Researcher: The target is a MIP18 family-like domain-containing protein from Actinomycetes: MTASTADVLEALQEVIDPDLGVNVVDLGFVCDIDLAATPAVLTMTLTSPACPLTGVMEDQMGTALAGVLPEYEVRWVFRPAWTPARITPDGRDQLAAIGFTL

The starting design is a 76-residue minibinder: SYEVERSYRELENFFGDRFEMHLLIALEMGEENAKRFMRRMIRLQFAKMGILSEELVEEYMRLFVIVWREYKRLNQ

Predicted structure:
């Protein structure tokens, strides 16, 4: 295992929600990174189990993680359910910069 | 109410499961900011379909305002 949790999180900042224009880390989608699992497991939260955007973000994750974490699973959960409280201060700043102050 | 439920369902059909997230984010805003946010989301969704129609955007904005106002009231 050559990648750290920090390395994975840094790479995930390249994964952008295509509607909001903010990365998945700052939107608070990332719940857990389990590098001890084989393959590694990235647990992501959402508001609905049938969100169609998961495929788009999973495609971006594949590109972003290719040099960092070549094998992994993505697990989407809604416990804990995503809420706006999970948006980081940087995520809120990014939304405010395009006129959407929370 | 029946109008709110119908409007929600239509917006959910339009955005798919993404609508709930958009609504939750918009509920963190005041009404004018929420309308600006949702108008951008509606325009983006229509653009994906190759549609540039302000009439259609305003139609979906009416549905959004119905839902947002009720959910804002329930959260206060």
């Amino acid at each position: 295992m050559t990648a750290s949790t920090a390395d994975v999180l840094e790479a995930l900042q390249e994964v952008i929600d295509p509607d909001l224009g903010v990365n998945v880390v700052d939107l608070g989608f990332v719940c857990d990174i389990d590098l001890a699992a084989t393959p590694a497991v990235l647990t992501m939260t959402l508001t609905s189990p049938a969100c169609p955007l998961t495929g788009v973000m999973e495609d971006q994750m594949g590109t972003a993680l290719a040099g960092v974490l070549p094998e992994y699973e993505v697990r989407w959960v809604f416990r804990p359910a995503w809420t706006p409280a999970r948006i980081t201060p940087d995520g809120r700043d990014q939304l405010a910069a395009i006129g959407f102050t929370l | 109410s029946y109008e709110v439920e119908r409007s929600y369902r239509e917006l959910e059909n339009f955005f798919g499961d993404r609508f709930e997230m958009h609504l939750l984010i918009a509920l963190e805003m005041g009404e004018e900011n929420a309308k600006r946010f949702m108008r951008r989301m509606i325009r983006l969704q229509f653009a994906k379909m190759g549609i540039l129609s302000e009439e259609l955007v305003e139609e979906y904005m009416r549905l959004f305002v119905i839902v947002w106002r009720e959910y804002k009231r329930l959260n206060q």

How does it sit?

Modeller: Its second and third helices lie against a surface made mostly of loops. Binder Met21, Ile25 and Phe37 gather around target Leu20, while binder Arg18 and Lys48 form salt bridges with target Asp19. The loop before helix 2 meets the target from Ser48 to Leu53. All structures and binding effects here are computed predictions, and experiments might disagree.

Researcher: The first round changes binder Asp17 to Leu. This loop aspartate hydrogen-bonds to target Ser48 and the Cys51 backbone, and touches Ala50 and Pro52. Does the mutation sacrifice binding strength?

Modeller: No, predicted strength is preserved. Leucine rests against target Ser48 and Ala50 without those hydrogen bonds, suggesting they bring little net benefit. The starting design remains the incumbent, the best so far and the base for the next round.

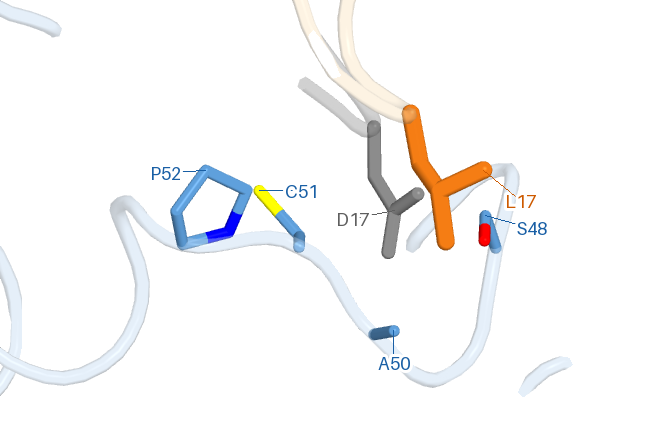
Binder Asp17 to Leu near target Ser48, Ala50, Cys51 and Pro52, with the old side chain gray, the new one orange and target residues blue. Each close-up shows one of several predicted models, with close polar atoms joined by dashes; the description keeps to bonds found in a majority of the models.

Researcher: Next come binder Ile25 to Phe and Met41 to Asn. Ile25, in helix 2, touches target Leu20 and Trp82; Met41, in helix 3, touches target Asp19. With only these differences, would binding remain the same?

Modeller: No, it is predicted to fall sharply, and no reliable bound arrangement emerges. The ring may be too bulky, or asparagine too short and polar, but their effects cannot be separated.

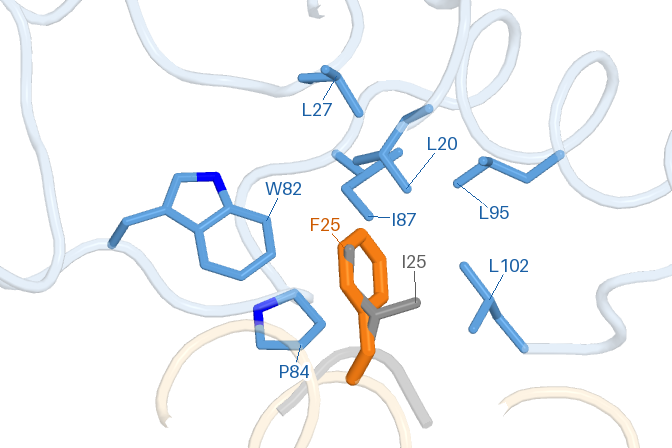
Binder Ile25 to Phe among target residues including Leu20, Trp82, Pro84 and Leu102.

Researcher: In binder helix 3, Arg40 lies against target Phe100, and Leu44 grazes target Asp19. Are Arg40 to Gln and Leu44 to Ala expected to increase affinity?

Modeller: No real change is expected. Glutamine still meets target Phe100, while alanine has no lasting contact and binder Met41 leaves target Asp19. Neither the charge at 40 nor the bulk at 44 seems essential.

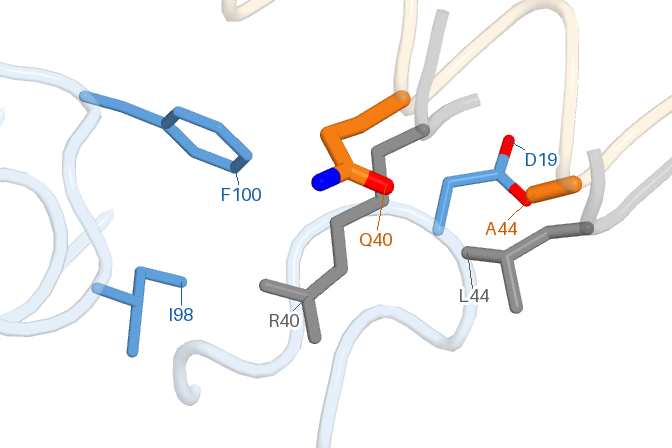
Binder Arg40 to Gln and Leu44 to Ala with target Asp19, Ile98 and Phe100.

Researcher: Binder Glu20, in helix 2, touches target Thr47, and binder Phe37, in helix 3, touches target Leu20 and Phe100. With Glu20 to Thr and Phe37 to Val, does the binder become less sticky?

Modeller: Yes, far less sticky in the prediction, with no dependable placement on the target. Losing the ring could leave a hydrophobic gap, though this pair alone cannot assign blame.

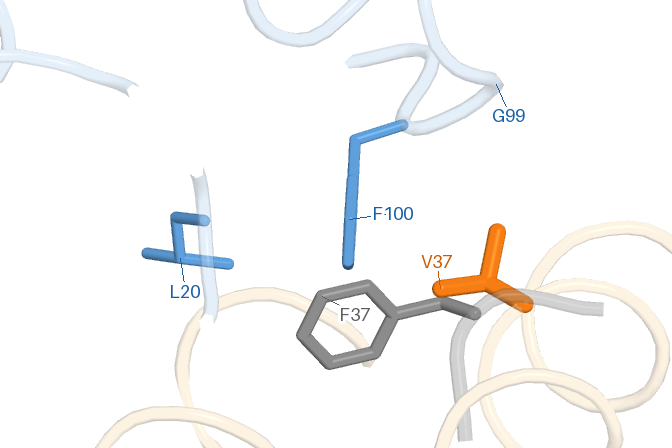
Binder Phe37 to Val beside target Leu20, Gly99 and Phe100.

Researcher: On binder helix 3, Asn33 skims target Gly99 and Thr101, and Lys48 pairs with target Asp19. Is a variant with Asn33 to Gln and Lys48 to Arg worth synthesizing for tighter binding?

Modeller: Likely yes: it is predicted to bind better and becomes the incumbent. Gln33 hydrogen-bonds to the backbone of target Thr101. Arg48 keeps the salt bridge, hydrogen-bonds to the backbone of target Pro18 and touches target Leu53. Longer reach plausibly helps, through either mutation or both.

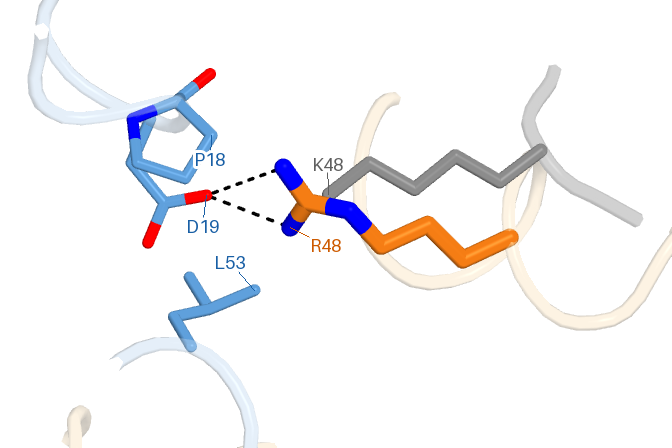
Binder Lys48 to Arg with target Pro18, Asp19 and Leu53.

Researcher: Binder Met21, in helix 2, nestles against target Leu20, Phe29 and Trp82, and binder Met41 against target Asp19. Might Met21 to Leu with Met41 to Lys bind more poorly?

Modeller: Yes, much poorer binding is expected, and the bound geometry is uncertain. Branched leucine may fit badly where flexible methionine did, or burying lysine may cost more than the nearby aspartate repays.

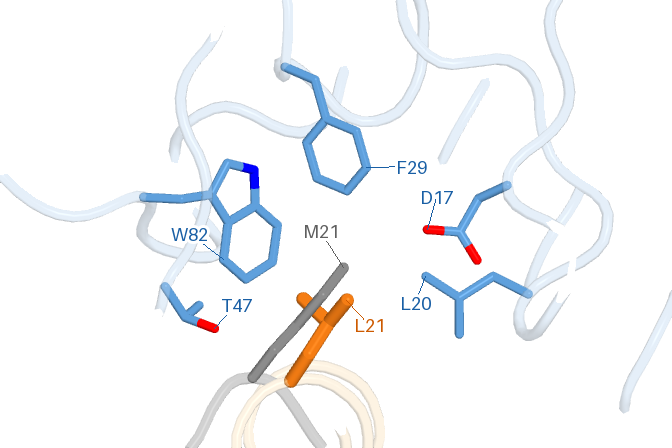
Binder Met21 to Leu among target Asp17, Leu20, Phe29, Thr47 and Trp82.

Researcher: Does binder Ile25 to Leu, at the contact with target Leu20 and Trp82, sacrifice strength?

Modeller: No, modelled strength holds, and the incumbent stays. Leucine keeps both partners and also reaches target Pro84 and Leu102. An aliphatic side chain of the same size apparently serves equally well, with no evident gain from the added contacts.

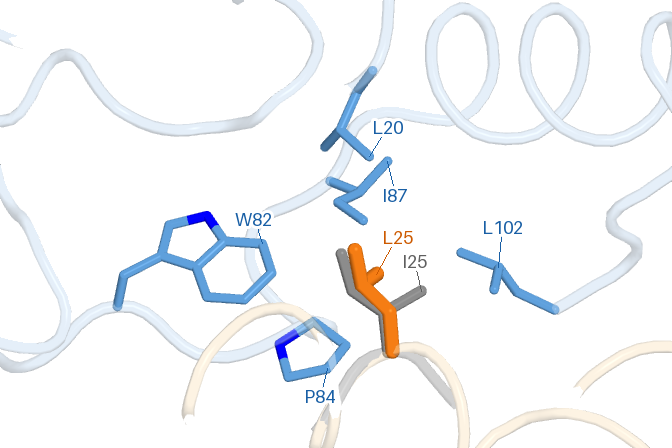
Binder Ile25 to Leu with target Leu20, Trp82, Pro84, Ile87 and Leu102.

Researcher: If binder Phe37 to Val were the only difference from the incumbent, removing the ring beside target Leu20 and Phe100, would binding remain the same?

Modeller: No, a large decrease is predicted. Valine touches target Ile98 instead, and the interface shifts: binder Glu20 leaves target Thr47, and binder Met29 leaves target Phe100. Binder Glu28 trades target Leu102 for a salt bridge with target Arg92. The ring probably seats the binder, and its loss could explain the earlier pairing with Glu20 to Thr.

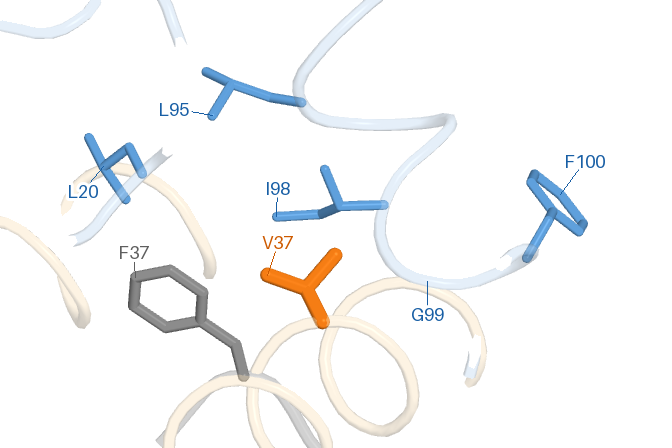
Binder Phe37 to Val with target Leu20, Leu95, Ile98, Gly99 and Phe100.

Researcher: Binder Ile25 and Phe37 share target Leu20, and touch target Trp82 and Phe100 respectively. Is Ile25 to Thr with Phe37 to Val expected to increase affinity?

Modeller: No, a steep decrease is expected, with no clear way of docking. Valine alone was very costly, so any further penalty from placing polar threonine in this hydrophobic patch is hidden.

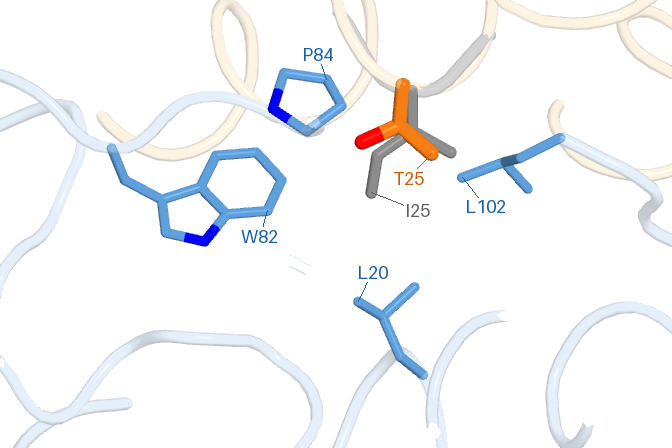
Binder Ile25 to Thr, overlaid on the incumbent's pose, with target Leu20, Trp82, Pro84 and Leu102.

Researcher: In the binder's loops, Asp17 now hydrogen-bonds to target Thr47, Ser48 and Cys51, and Met29 touches target Phe100. Do Asp17 to Glu and Met29 to Ile make it less sticky?

Modeller: No, it is predicted to be about as sticky. Glutamate only leans on target Ser48, and isoleucine meets target Leu102. Those hydrogen bonds again look dispensable, and one hydrophobic contact may replace another.

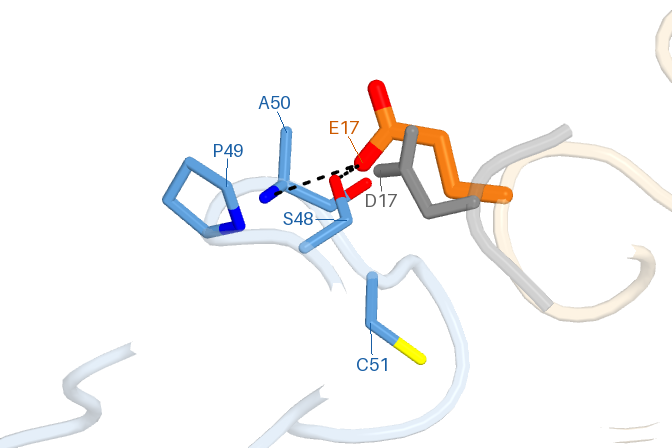
Binder Asp17 to Glu beside target Ser48, Pro49, Ala50 and Cys51.

Researcher: Binder Asp17 to Gly removes the side chain facing target Ser48 and Cys51 altogether. Is that worth synthesizing for tighter binding?

Modeller: Very likely: predicted binding improves greatly, making this the incumbent. Glycine only brushes the target loop, while neighbouring binder Arg18 gains contact with target Pro52. Glycine may relieve crowding or allow a backbone turn that other residues resist, letting the loops settle together.

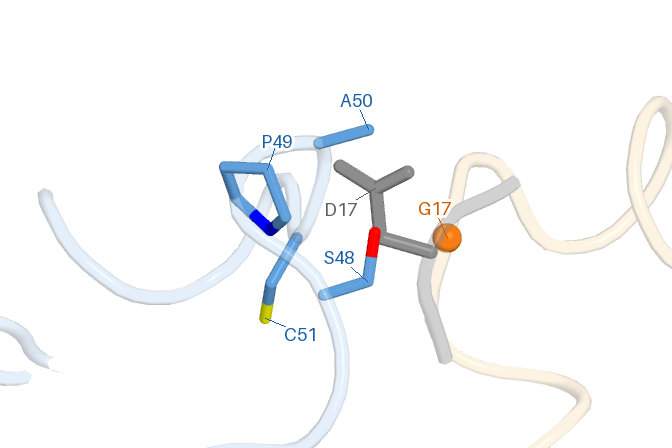
Binder Asp17 to Gly beside target Ser48, Pro49, Ala50 and Cys51.

Researcher: On binder helix 2, Glu20 touches target Thr47, and Glu28 touches target Pro84 and Leu102. Might Glu20 to Gln with Glu28 to Leu bind more poorly?

Modeller: No, similar binding is expected. Both replacements keep those partners, suggesting that packing matters more than charge here. Binder Met21 picks up target Leu20, and binder Arg36 hydrogen-bonds to the backbone of target Gly99, but the incumbent stands.

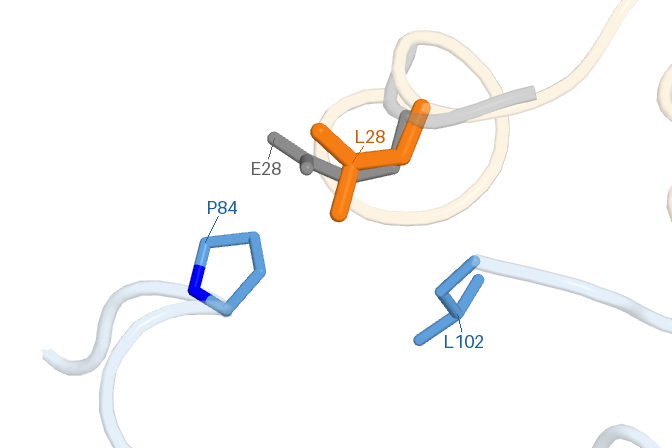
Binder Glu28 to Leu with target Pro84 and Leu102.

Researcher: On binder helix 3, Arg36 grazes target Gly99 and Phe100, and Arg48 forms a salt bridge with target Asp19. Do Arg36 to Met and Arg48 to Asn sacrifice strength?

Modeller: Yes, predicted strength drops. Methionine just skims target Phe100, asparagine has no stable partner, and binder His22 loses a hydrogen bond to target Asp19. Weaker pairing with that aspartate is the likeliest cause, although position 36 may contribute.

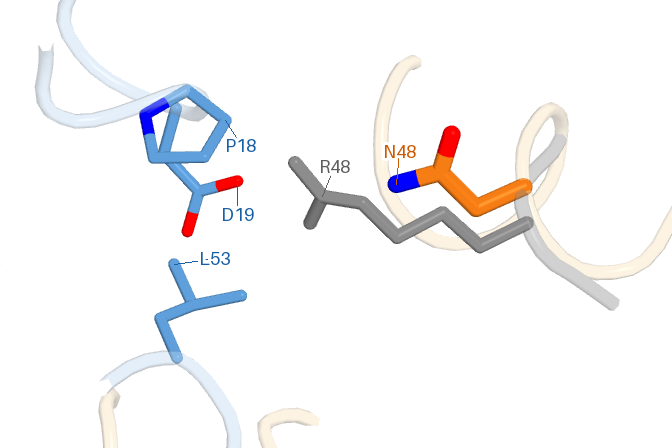
Binder Arg48 to Asn with target Pro18, Asp19 and Leu53.

Researcher: Binder Phe15, in the loop, hardly reaches target Pro52. With Phe15 to Met as the only difference, would binding remain the same?

Modeller: Yes, it is predicted to stay about level, so the mutation is not kept. Binder Arg48 gains contact with target Leu53, but methionine stays as peripheral as the ring was, which probably explains the tolerance.

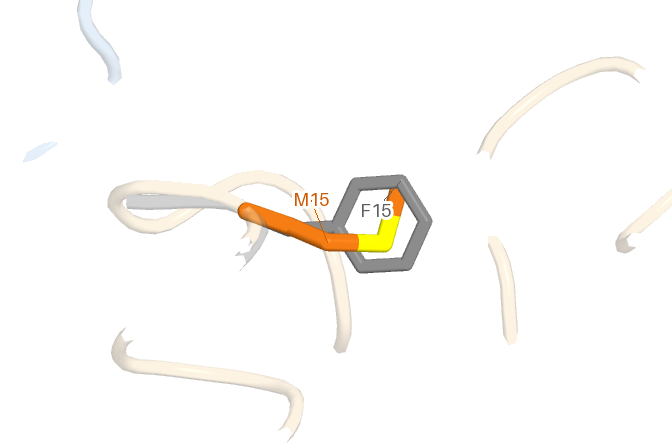
Binder Phe15 to Met, with no target residue close enough to draw.

Researcher: Binder Gly17 lightly brushes target Thr47, Ser48, Ala50 and Cys51. Is Gly17 to Leu expected to increase affinity?

Modeller: No, a large decrease is expected. Leucine meets target Ser48 and Phe78, and helix 3 gains some packing, but binder Arg18 loses target Pro52. This fits the first round: leucine only matched aspartate, and both seem to lack the compactness or backbone freedom of glycine.

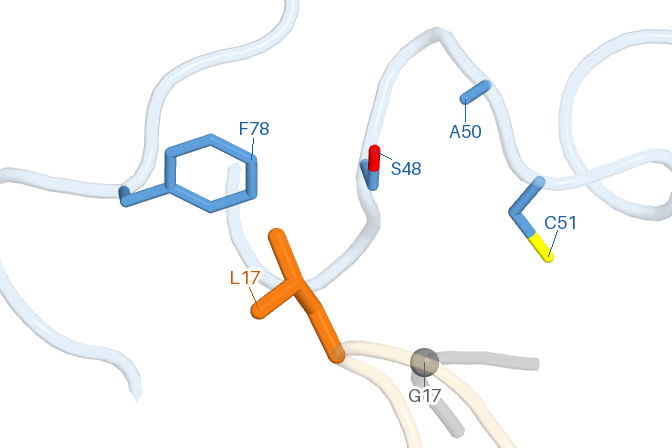
Binder Gly17 to Leu with target Ser48, Ala50, Cys51 and Phe78.

Researcher: In the same binder loop, Gly16 skims target Ala50, Cys51 and Pro52, while binder Arg40 rests on target Phe100. With Gly16 to Phe and Arg40 to Ile, is the binder less sticky?

Modeller: Yes, less sticky as modelled. Phenylalanine touches target Pro52 and isoleucine keeps target Phe100, but binder Arg18 loses its packing against target Asp19 and Pro52. Binder Gln33 also moves its hydrogen bond from target Thr101 to Gly99. The ring may displace Arg18, though isoleucine could share the blame.

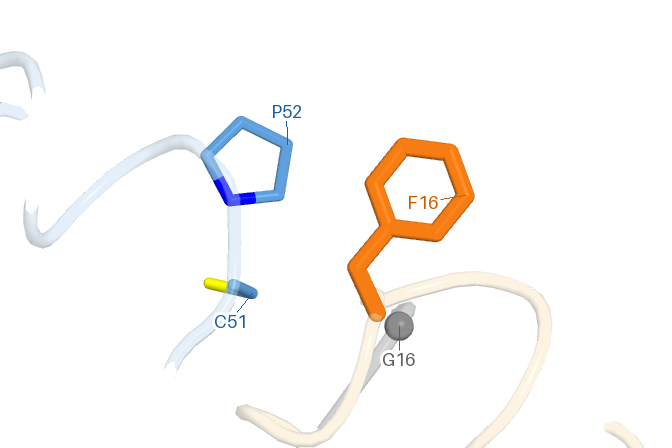
Binder Gly16 to Phe beside target Cys51 and Pro52.

Researcher: Binder Glu28 lies against target Pro84 and Leu102, and binder Arg40 against target Phe100. Might Glu28 to Gln with Arg40 to Lys bind more poorly?

Modeller: No, predicted binding is similar, and the incumbent stays. Both keep their contacts, probably because these positions mainly supply a stretch of hydrocarbon to pack against.

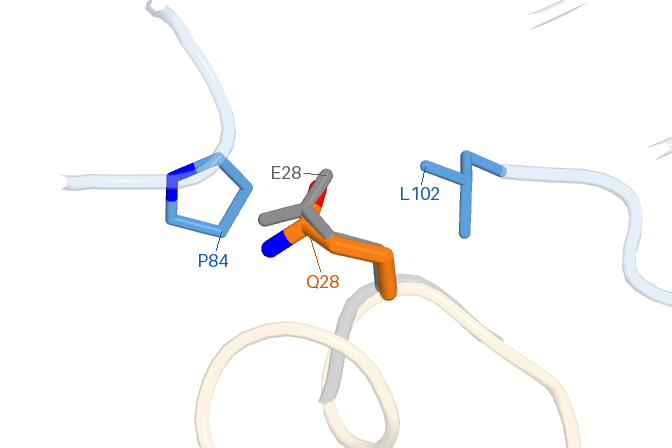
Binder Glu28 to Gln with target Pro84 and Leu102.

Researcher: Binder Phe15 grazes target Pro52, and binder Gly16 grazes target Ala50, Cys51 and Pro52. Is Phe15 to Met with Gly16 to Pro worth synthesizing for tighter binding?

Modeller: Likely yes: predicted binding improves, and both mutations are kept. Methionine makes no persistent contact and proline grazes the same residues as glycine, so contacts do not explain the gain. Since Phe15 to Met alone was neutral, proline probably drives it, perhaps by stiffening the loop in its bound shape.

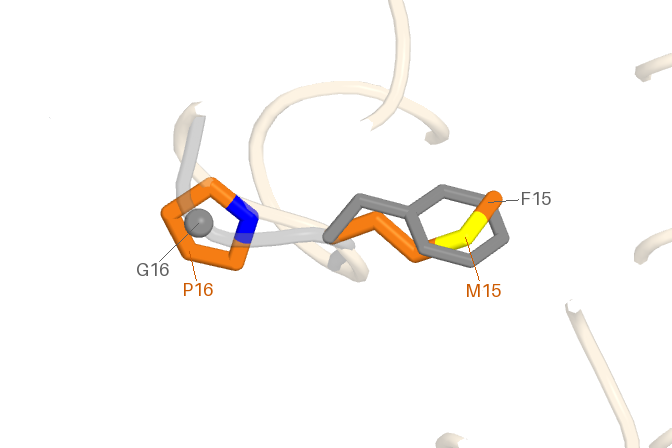
Binder Gly16 to Pro and Phe15 to Met, with no target residue close enough to draw.

Researcher: Which design is best overall?

Modeller: That one, which is predicted to bind far better than the start. It carries Phe15 to Met, Gly16 to Pro, Asp17 to Gly, Asn33 to Gln and Lys48 to Arg: SYEVERSYRELENFMPGRFEMHLLIALEMGEEQAKRFMRRMIRLQFARMGILSEELVEEYMRLFVIVWREYKRLNQ

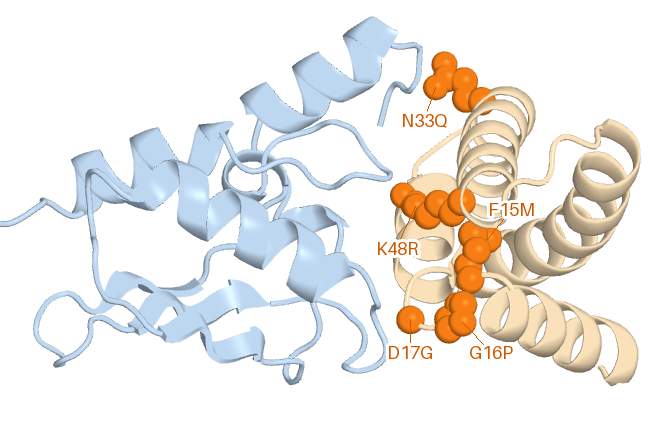
The final complex, with the target pale blue, the binder pale orange and side chains that differ from the start as orange spheres.

Researcher: What does this target want from a binder?

Modeller: The predictions favor a hydrophobic centre over target Leu20, Phe29, Trp82 and Phe100. On the binder, that means phenylalanine at 37, isoleucine or leucine at 25, and probably methionine at 21. Around target Asp19, they favor binder Arg18, His22 and a long, positive side chain at 48. Arginine there helped in company with binder Gln33, which reaches the target backbone. In the binder loop, they favor proline at 16 and especially glycine at 17, apparently for shape.

Binder positions 15, 28 and 40 look tolerant. The predictions argue most clearly against shrinking Phe37 to valine or giving position 17 a side chain. Binder Phe16, Leu21, Phe25, Asn48 and asparagine or lysine at 41 also deserve caution, though each appears only alongside another mutation.